# Mutating a nanobody against a Sphingomonadaceae STAS domain protein

The starting design is a 118-residue nanobody (VHH), modelled against a STAS domain-containing protein from Sphingomonadaceae.

Target sequence: MMRKIVLPARCDRAAAEALLPEFQAALGAGPLSVDASETRQIGQAMLQLLLSARRTGDGATITPSPALLDAARLTGLENALFEGNTV

Starting nanobody: QVQLQESGGGLVQAGGSLRLSCAASGSISSIYMSGWYRQAPGKEREFVAAISRDGLTFYADSVKGRFTISRDNAKNTVYLQMNSLKPEDTAVYYCAVALDRSRGFDYWGQGTQVTVSS

Co-folded model of the target and the binder:
């Protein structure tokens, strides 16, 4: 069974703070799925929370949106979040 | 406005390879990012790979090192080369496009079945 956290369309600092307890509760509760498919805007606080989720506990699988992919590229986090390759 | 058609799916034994194609038509000059998602029966749709207009590629952990996304701009076609296939790769594969960085993947193909037997 995989725990799932759904990100909102606007992932600013307030959204990250509101979701922090859910990420904390997922630690050690098995694999985590983060659904960011509806995210249109994402800020630095949420990016750091996603990075932490990838690095801790049983890991996390992130389902991205274009906004998240683009933000990861612009901040140099694409490998940490997705392990992308250039073609 | 944009129509997508996947092809290249089929039945293959574990360890084999397949190459999926996604041909785009319509208002294609505005495509910002193209991607592949997949959905197995009883599971949620999951991200597989994406390629930006600038050529940067992104992969899910489960496919890294085995799958390669690429693009042929002259044919308006995006490819997914899938090597070292495993039974857990069995799913319907969908291609999707986003028209700009502030939108989601709003356009989707009908999907192509990939079945990997052990």
């Amino acid at each position: 069974m995989m725990r799932k956290i759904v990100l909102p369309a606007r992932c600013d600092r307030a959204a990250a703070e509101a979701l922090l307890p859910e990420f904390q509760a997922a630690l050690g509760a098995g694999p985590l799925s983060v659904d960011a498919s509806e995210t249109r805007q994402i800020g630095q606080a949420m990016l750091q929370l996603l990075l932490s989720a990838r690095r801790t506990g049983d890991g996390a699988t992130i389902t991205p949106s274009p906004a998240l992919l683009d933000a990861a590229r612009l901040t140099g986090l694409e490998n940490a979040l997705f392990e992308g390759n250039t073609v | 406005q944009v129509q997508l058609q996947e092809s290249g799916g089929g039945l293959v034994q574990a360890g084999g390879s397949l190459r999926l194609s996604c041909a785009a038509s319509g208002s294609i000059s505005s495509i910002y990012m193209s991607g592949w998602y997949r959905q197995a029966p009883g599971k949620e749709r999951e991200f597989v790979a994406a390629i930006s207009r600038d050529g940067l590629t992104f992969y899910a952990d489960s496919v890294k090192g085995r799958f390669t996304i690429s693009r042929d701009n002259a044919k308006n076609t995006v490819y997914l080369q899938m090597n070292s296939l495993k039974p857990e790769d069995t799913a319907v594969y969908y291609c999707a496009v986003a028209l700009d960085r502030s939108r989601g993947f709003d356009y989707w193909g009908q999907g192509t079945q990939v079945t990997v037997s052990s």

Numbering runs sequentially along each chain, not by an antibody scheme. All structures and binding changes described here are predictions, not measurements.

The nanobody sits against the target helix carrying Pro66, Leu69, Asp70 and Arg73. Its Met33, Phe47, Phe58, Ala98 and Phe105 cover the nonpolar patch formed by target Pro64, Pro66 and Leu69. Around that patch, binder Asp54, Arg101, Asp106 and Glu44 form salt bridges with target Arg73, Asp70, Arg40 and Lys4, respectively. Every mutation is made in the nanobody, starting from the best design so far, the incumbent.

## Design 1: Asp54→Tyr, Tyr59→Phe, Gly104→His

In CDR2, Asp54 pairs with target Arg73, while Tyr59 has no steady contact. Gly104 in CDR3 grazes target Arg40 and Pro66.

The combination is predicted to be very damaging, and no reliable complex emerges. Losing the salt bridge or crowding position 104 could each explain it.

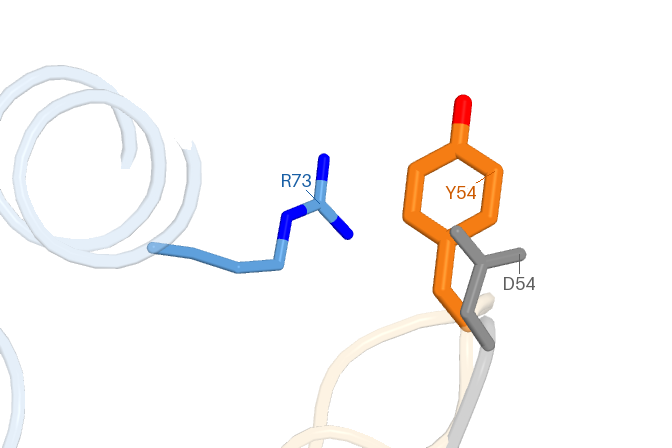
Asp54→Tyr near target Arg73, overlaid on the incumbent's pose, with the old side chain gray, the new one orange and target residues blue. These views use one predicted model apiece and draw its polar contacts as dashes; the description keeps to bonds found in a majority of the models.

## Design 2: Leu56→Thr

Leu56 in CDR2 rests against target Arg73.

The mutation is predicted to be tolerated, with little change, so the incumbent stays. Threonine keeps the contact, suggesting that leucine's full bulk is unnecessary here.

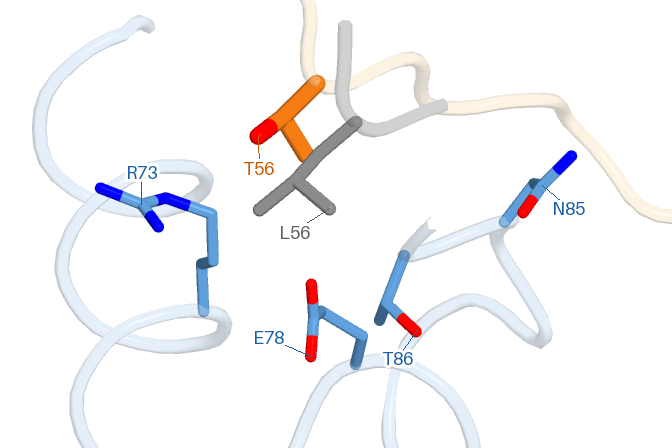
Leu56→Thr with target Arg73, Glu78, Asn85 and Thr86.

## Design 3: Tyr59→Arg, Arg101→Ala

Tyr59 makes no lasting contact, and Arg101 in CDR3 forms a salt bridge with target Asp70.

This pair is predicted to improve binding and becomes the incumbent. Arg59 lies against target Glu83, and their backbones hydrogen-bond. Ala101 only brushes target Arg40, Pro66 and Ala67, while binder Asp54 settles against target Arg73. The original bridge to Asp70 appears dispensable, though neither mutation can take sole credit.

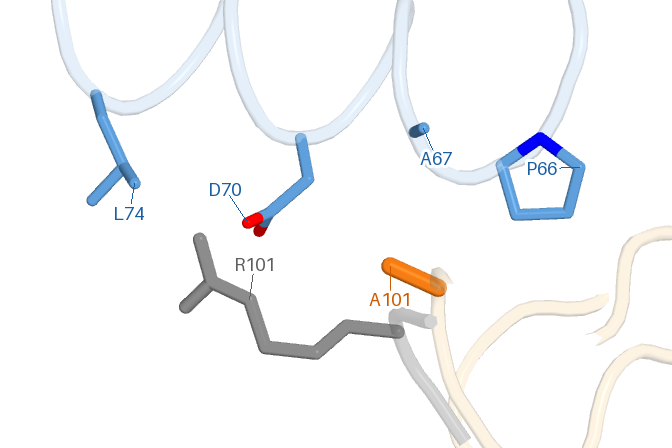
Arg101→Ala with target Pro66, Ala67, Asp70 and Leu74.

## Design 4: Phe58→Ile, Phe105→Ser

Phe58 in CDR2 contacts target Leu69, Glu78 and Phe82. Phe105 in CDR3 covers target Pro66 and Leu69.

Together they are predicted to impair binding severely, leaving the docking uncertain. Removing both rings probably strips much of the nonpolar cover from target Leu69.

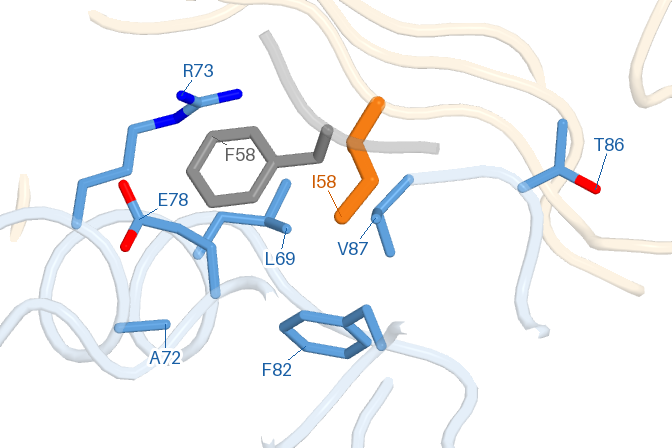
Phe58→Ile with target residues including Leu69, Arg73, Glu78 and Phe82.

## Design 5: Tyr32→His, Ala98→Val, Arg103→Trp

Tyr32 in CDR1 hydrogen-bonds to target Asp70 and rests against it. In CDR3, Ala98 touches target Pro66, and Arg103 makes a backbone hydrogen bond with target Arg40.

The trio is predicted to be very harmful, with no trustworthy pose. Histidine may not reach as far as the tyrosine hydroxyl, and branched valine may crowd the proline.

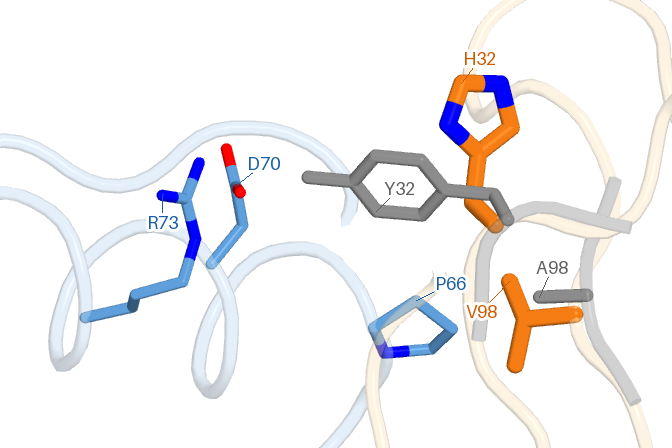
Tyr32→His and Ala98→Val, overlaid on the incumbent's pose, with target Pro66, Asp70 and Arg73.

## Design 6: Leu56→Met, Phe105→His

Leu56 now contacts target Arg73, Glu78 and Asn85, and Phe105 sits on target Pro66 and Leu69.

Binding is predicted to be greatly impaired, and the nanobody cannot be placed reliably. Since position 56 accepted threonine, the likelier cause is a smaller, polar histidine facing the nonpolar patch.

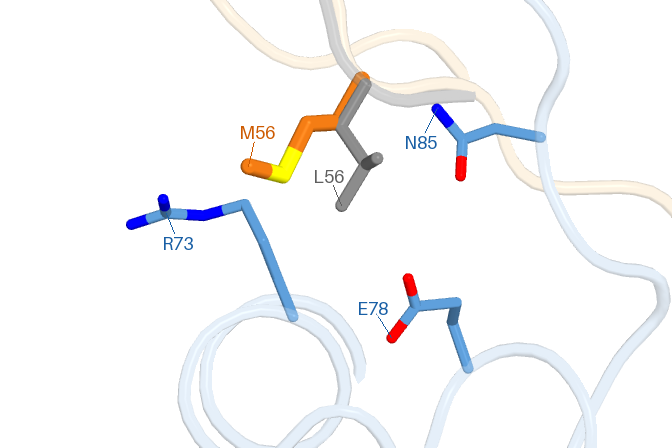
Leu56→Met, overlaid on the incumbent's pose, with target Arg73, Glu78 and Asn85.

## Design 7: Gly104→Ser

Gly104 makes only glancing contact with target Arg40 and Pro66.

Serine is predicted to be harmless but offers no clear gain, so it is not kept. It also skims target Ser37 and Glu38, while binder Asp54 loses some contact with target Arg73. There seems to be room for a small side chain.

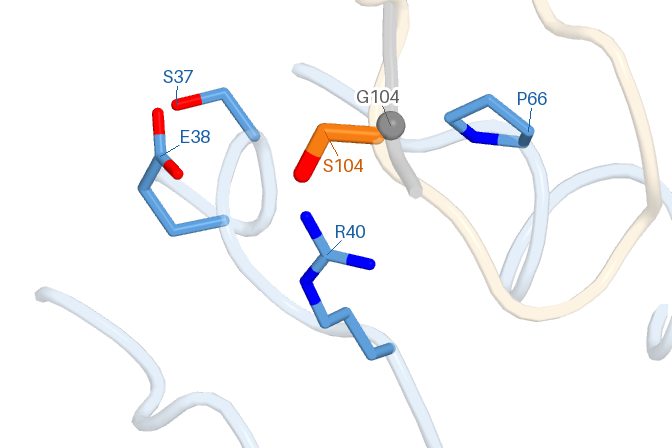
Gly104→Ser with target Ser37, Glu38, Arg40 and Pro66.

## Design 8: Ala98→Met

The methyl group of Ala98 meets target Pro66.

This single mutation is predicted to be highly damaging, and no convincing complex forms. Methionine is nonpolar like the proline ring, but is probably too long for the space.

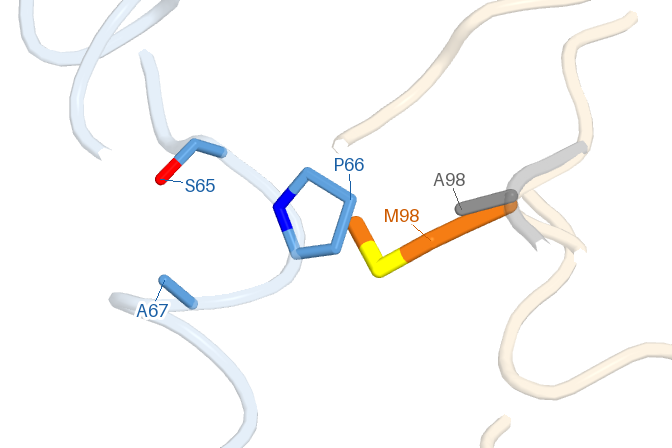
Ala98→Met, overlaid on the incumbent's pose, with target Ser65, Pro66 and Ala67.

## Design 9: Met33→Phe

Met33 in CDR1 leans on target Leu69.

Phenylalanine is predicted to be strongly advantageous, giving a new incumbent. The ring reaches target Pro66 and Asp70 as well as Leu69. A broad, rigid side chain probably covers this helix face better than flexible methionine does, and here the gain belongs to one mutation.

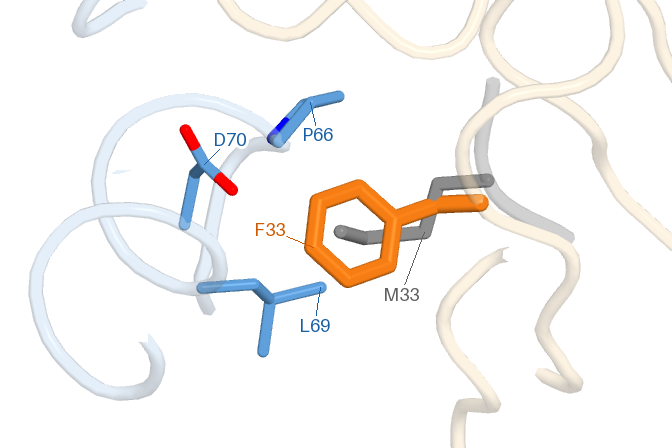
Met33→Phe with target Pro66, Leu69 and Asp70.

## Design 10: Phe33→Gly, Gly104→Asn

Phe33 spans target Pro66, Leu69 and Asp70, while Gly104 lies at the fringe of target Arg40 and Pro66.

The pair is predicted to be very harmful and yields no dependable pose. Glycine presumably leaves a hole where the ring was, but the asparagine may contribute too.

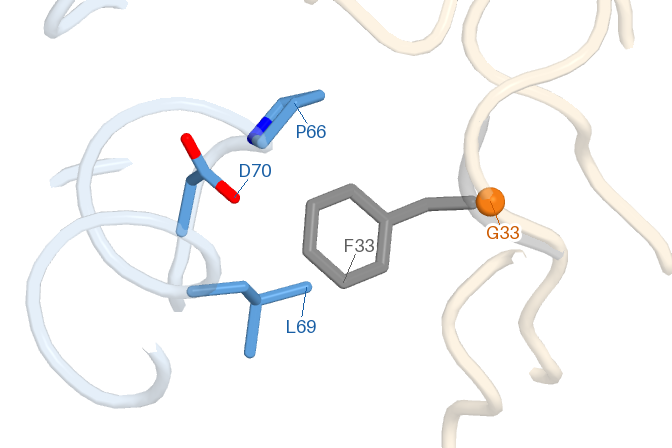
Phe33→Gly, overlaid on the incumbent's pose, with target Pro66, Leu69 and Asp70.

## Design 11: Phe33→Pro, Ser102→Asn

Phe33 covers the target helix, and Ser102 in CDR3 only just reaches target Arg40.

These mutations are predicted to impair binding sharply, with the orientation left unresolved. Proline lacks phenylalanine's reach and may distort the backbone. The role of Asn102 is unclear.

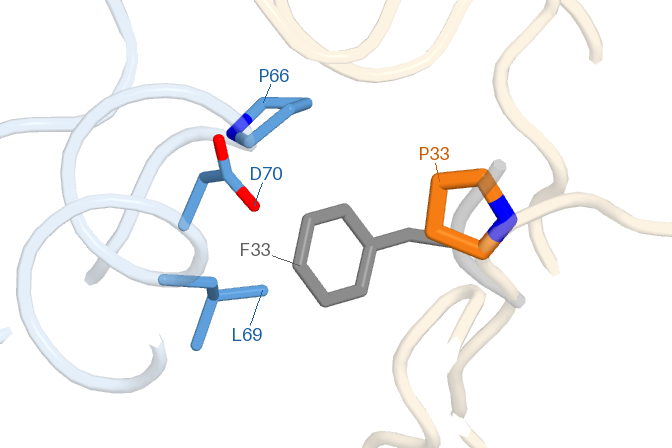
Phe33→Pro, overlaid on the incumbent's pose, with target Pro66, Leu69 and Asp70.

## Design 12: Ala98→Phe

Ala98 still sits against target Pro66.

A ring here is predicted to be severely damaging, and the model finds no credible fit. As with methionine, and possibly valine, the likely problem is too much bulk in a tight gap.

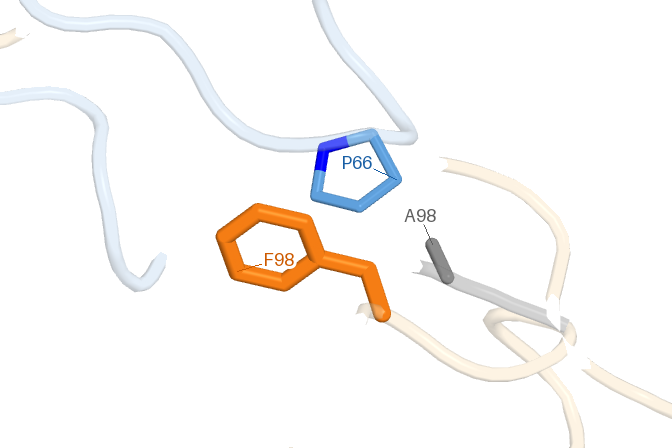
Ala98→Phe with target Pro66.

## Design 13: Phe33→Met, Ala101→Arg, Ser102→Gly

Phe33 contacts target Pro66, Leu69 and Asp70, and Ser102 grazes target Arg40. Ala101 now rests on target Asp70 and shares a backbone hydrogen bond with target Ala67.

This partial return to the starting sequence is predicted to be very harmful. The pose shifts: Met33 touches Pro66 and Leu69 but not Asp70, and Gly102 stays peripheral. Binder Arg101 and Asp106 regain their salt bridges, but hydrogen bonds from binder Tyr32 to target Arg73 and binder Arg59 to target Glu83 disappear. The restored charge pairs apparently cannot replace the closer fit.

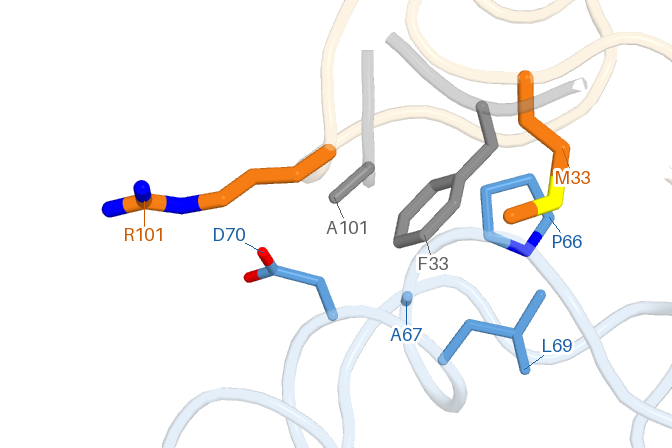
Phe33→Met and Ala101→Arg with target Pro66, Ala67, Leu69 and Asp70.

## Design 14: Phe33→Trp, Ala101→Tyr, Gly104→Phe

Phe33 and Ala101 both lie against the target helix at Asp70, while Gly104 brushes target Arg40 and Pro66.

The enlargements are predicted to impair binding heavily, and no reliable pose remains. They probably overfill the interface, though this does not rule out tryptophan alone at position 33.

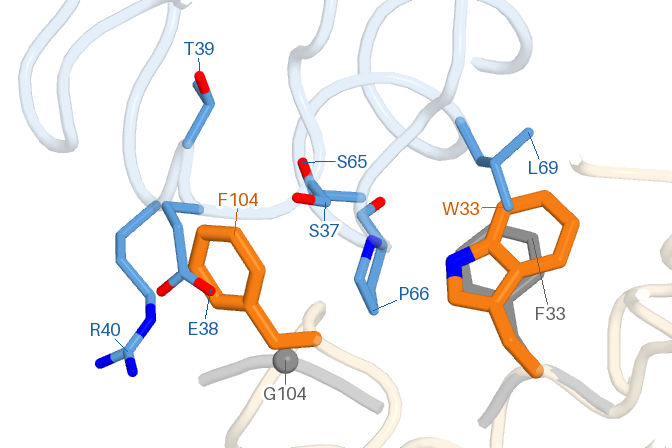
Gly104→Phe and Phe33→Trp, overlaid on the incumbent's pose, with target residues including Arg40, Pro66 and Leu69.

## Design 15: Arg59→Asn, Asp100→Met

Arg59 lies along target Glu83, their backbones hydrogen-bonded. Asp100 in CDR3 makes slight contact with target Pro66.

The result is predicted to be very damaging, with no well-defined complex. Asparagine could in principle keep the backbone bond, so lost side-chain contact or a reshaped CDR3 may be responsible.

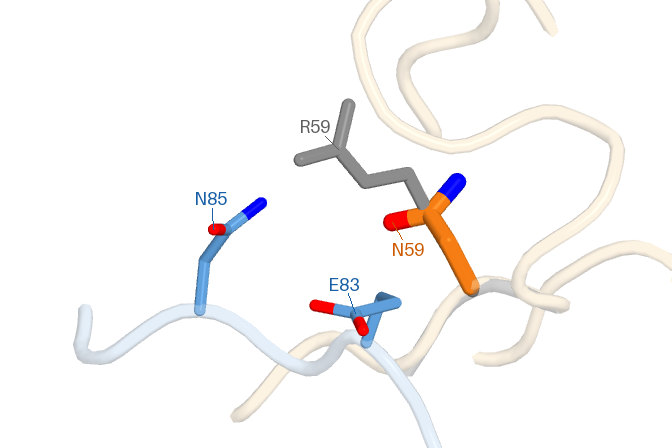
Arg59→Asn, overlaid on the incumbent's pose, with target Glu83 and Asn85.

## Design 16: Gly104→Asn

Gly104 lightly touches target Arg40 and Pro66.

Even alone, asparagine is predicted to be strongly harmful. It skims target Ser37 through Arg40, plus Pro66. Binder Asp61 gains a backbone hydrogen bond with target Phe82, but those from binder Arg59 to target Glu83 and binder Arg103 to target Arg40 are lost. Being larger than serine, asparagine may nudge the nanobody out of place. This also means design 10 cannot be blamed on Gly33 alone.

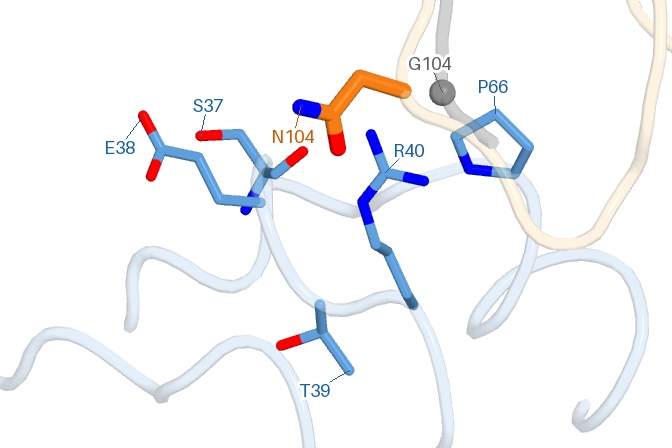
Gly104→Asn with target Ser37, Glu38, Thr39, Arg40 and Pro66.

## Design 17: Leu56→Thr, Ala98→Ser, Phe105→Trp

Leu56 contacts target Arg73, Glu78 and Thr86. Ala98 meets target Pro66, and Phe105 covers target Pro66 and Leu69.

The set is predicted to be helpful and replaces the incumbent. Thr56 keeps Arg73 and Glu78, while Ser98 and Trp105 retain their predecessors' partners. Binder Ala101 gains contact with target Pro66 as binder Phe33 loses it. Tryptophan may cover the patch more fully, with serine small enough to fit nearby, but the contacts do not reveal which mutation drives the gain.

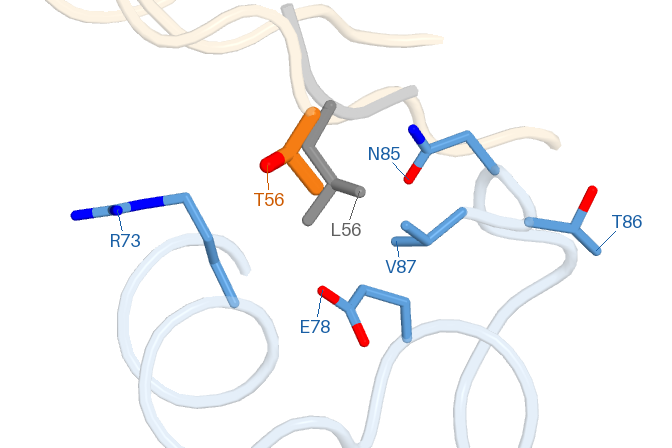
Leu56→Thr with target Arg73, Glu78, Asn85, Thr86 and Val87.

## The final design

Design 17 is the best overall and is predicted to bind far better than the start, with a confidently modelled interface. It carries Met33→Phe, Leu56→Thr, Tyr59→Arg, Ala98→Ser, Arg101→Ala and Phe105→Trp.

Final nanobody: QVQLQESGGGLVQAGGSLRLSCAASGSISSIYFSGWYRQAPGKEREFVAAISRDGTTFRADSVKGRFTISRDNAKNTVYLQMNSLKPEDTAVYYCAVSLDASRGWDYWGQGTQVTVSS

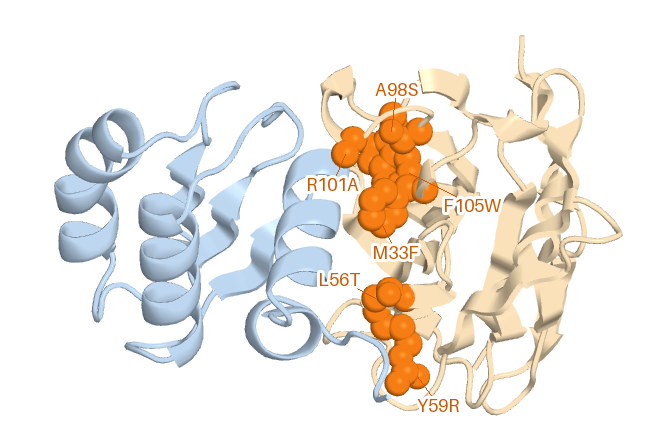
The final complex, with the target pale blue, the binder pale orange and side chains that differ from the start as orange spheres.

## What this target wants from a binder

The predictions favor aromatic cover around target Pro66 and Leu69. Binder Phe33 has the clearest support, with Phe58 and Trp105 completing the cover and Phe47 lying against target Pro64 and Phe82. Between the rings, they favor small residues: alanine or serine at binder position 98, glycine or serine at 104 and, less certainly, alanine at 101.

The favored rim is polar. Binder Tyr32 hydrogen-bonds to target Asp70 and Arg73, Asp54 pairs with target Arg73, and Arg59 and Lys64 engage target Glu83. Binder Glu44 and Asp61 form salt bridges with target Lys4 and Arg54. These roles rest on modelled contacts or combined mutations, so they are less firmly established. Binder position 56 accepts leucine or threonine.

The predictions argue against bulk at binder positions 98 and 104, against shrinking the central aromatics, and against trading a close fit for extra salt bridges.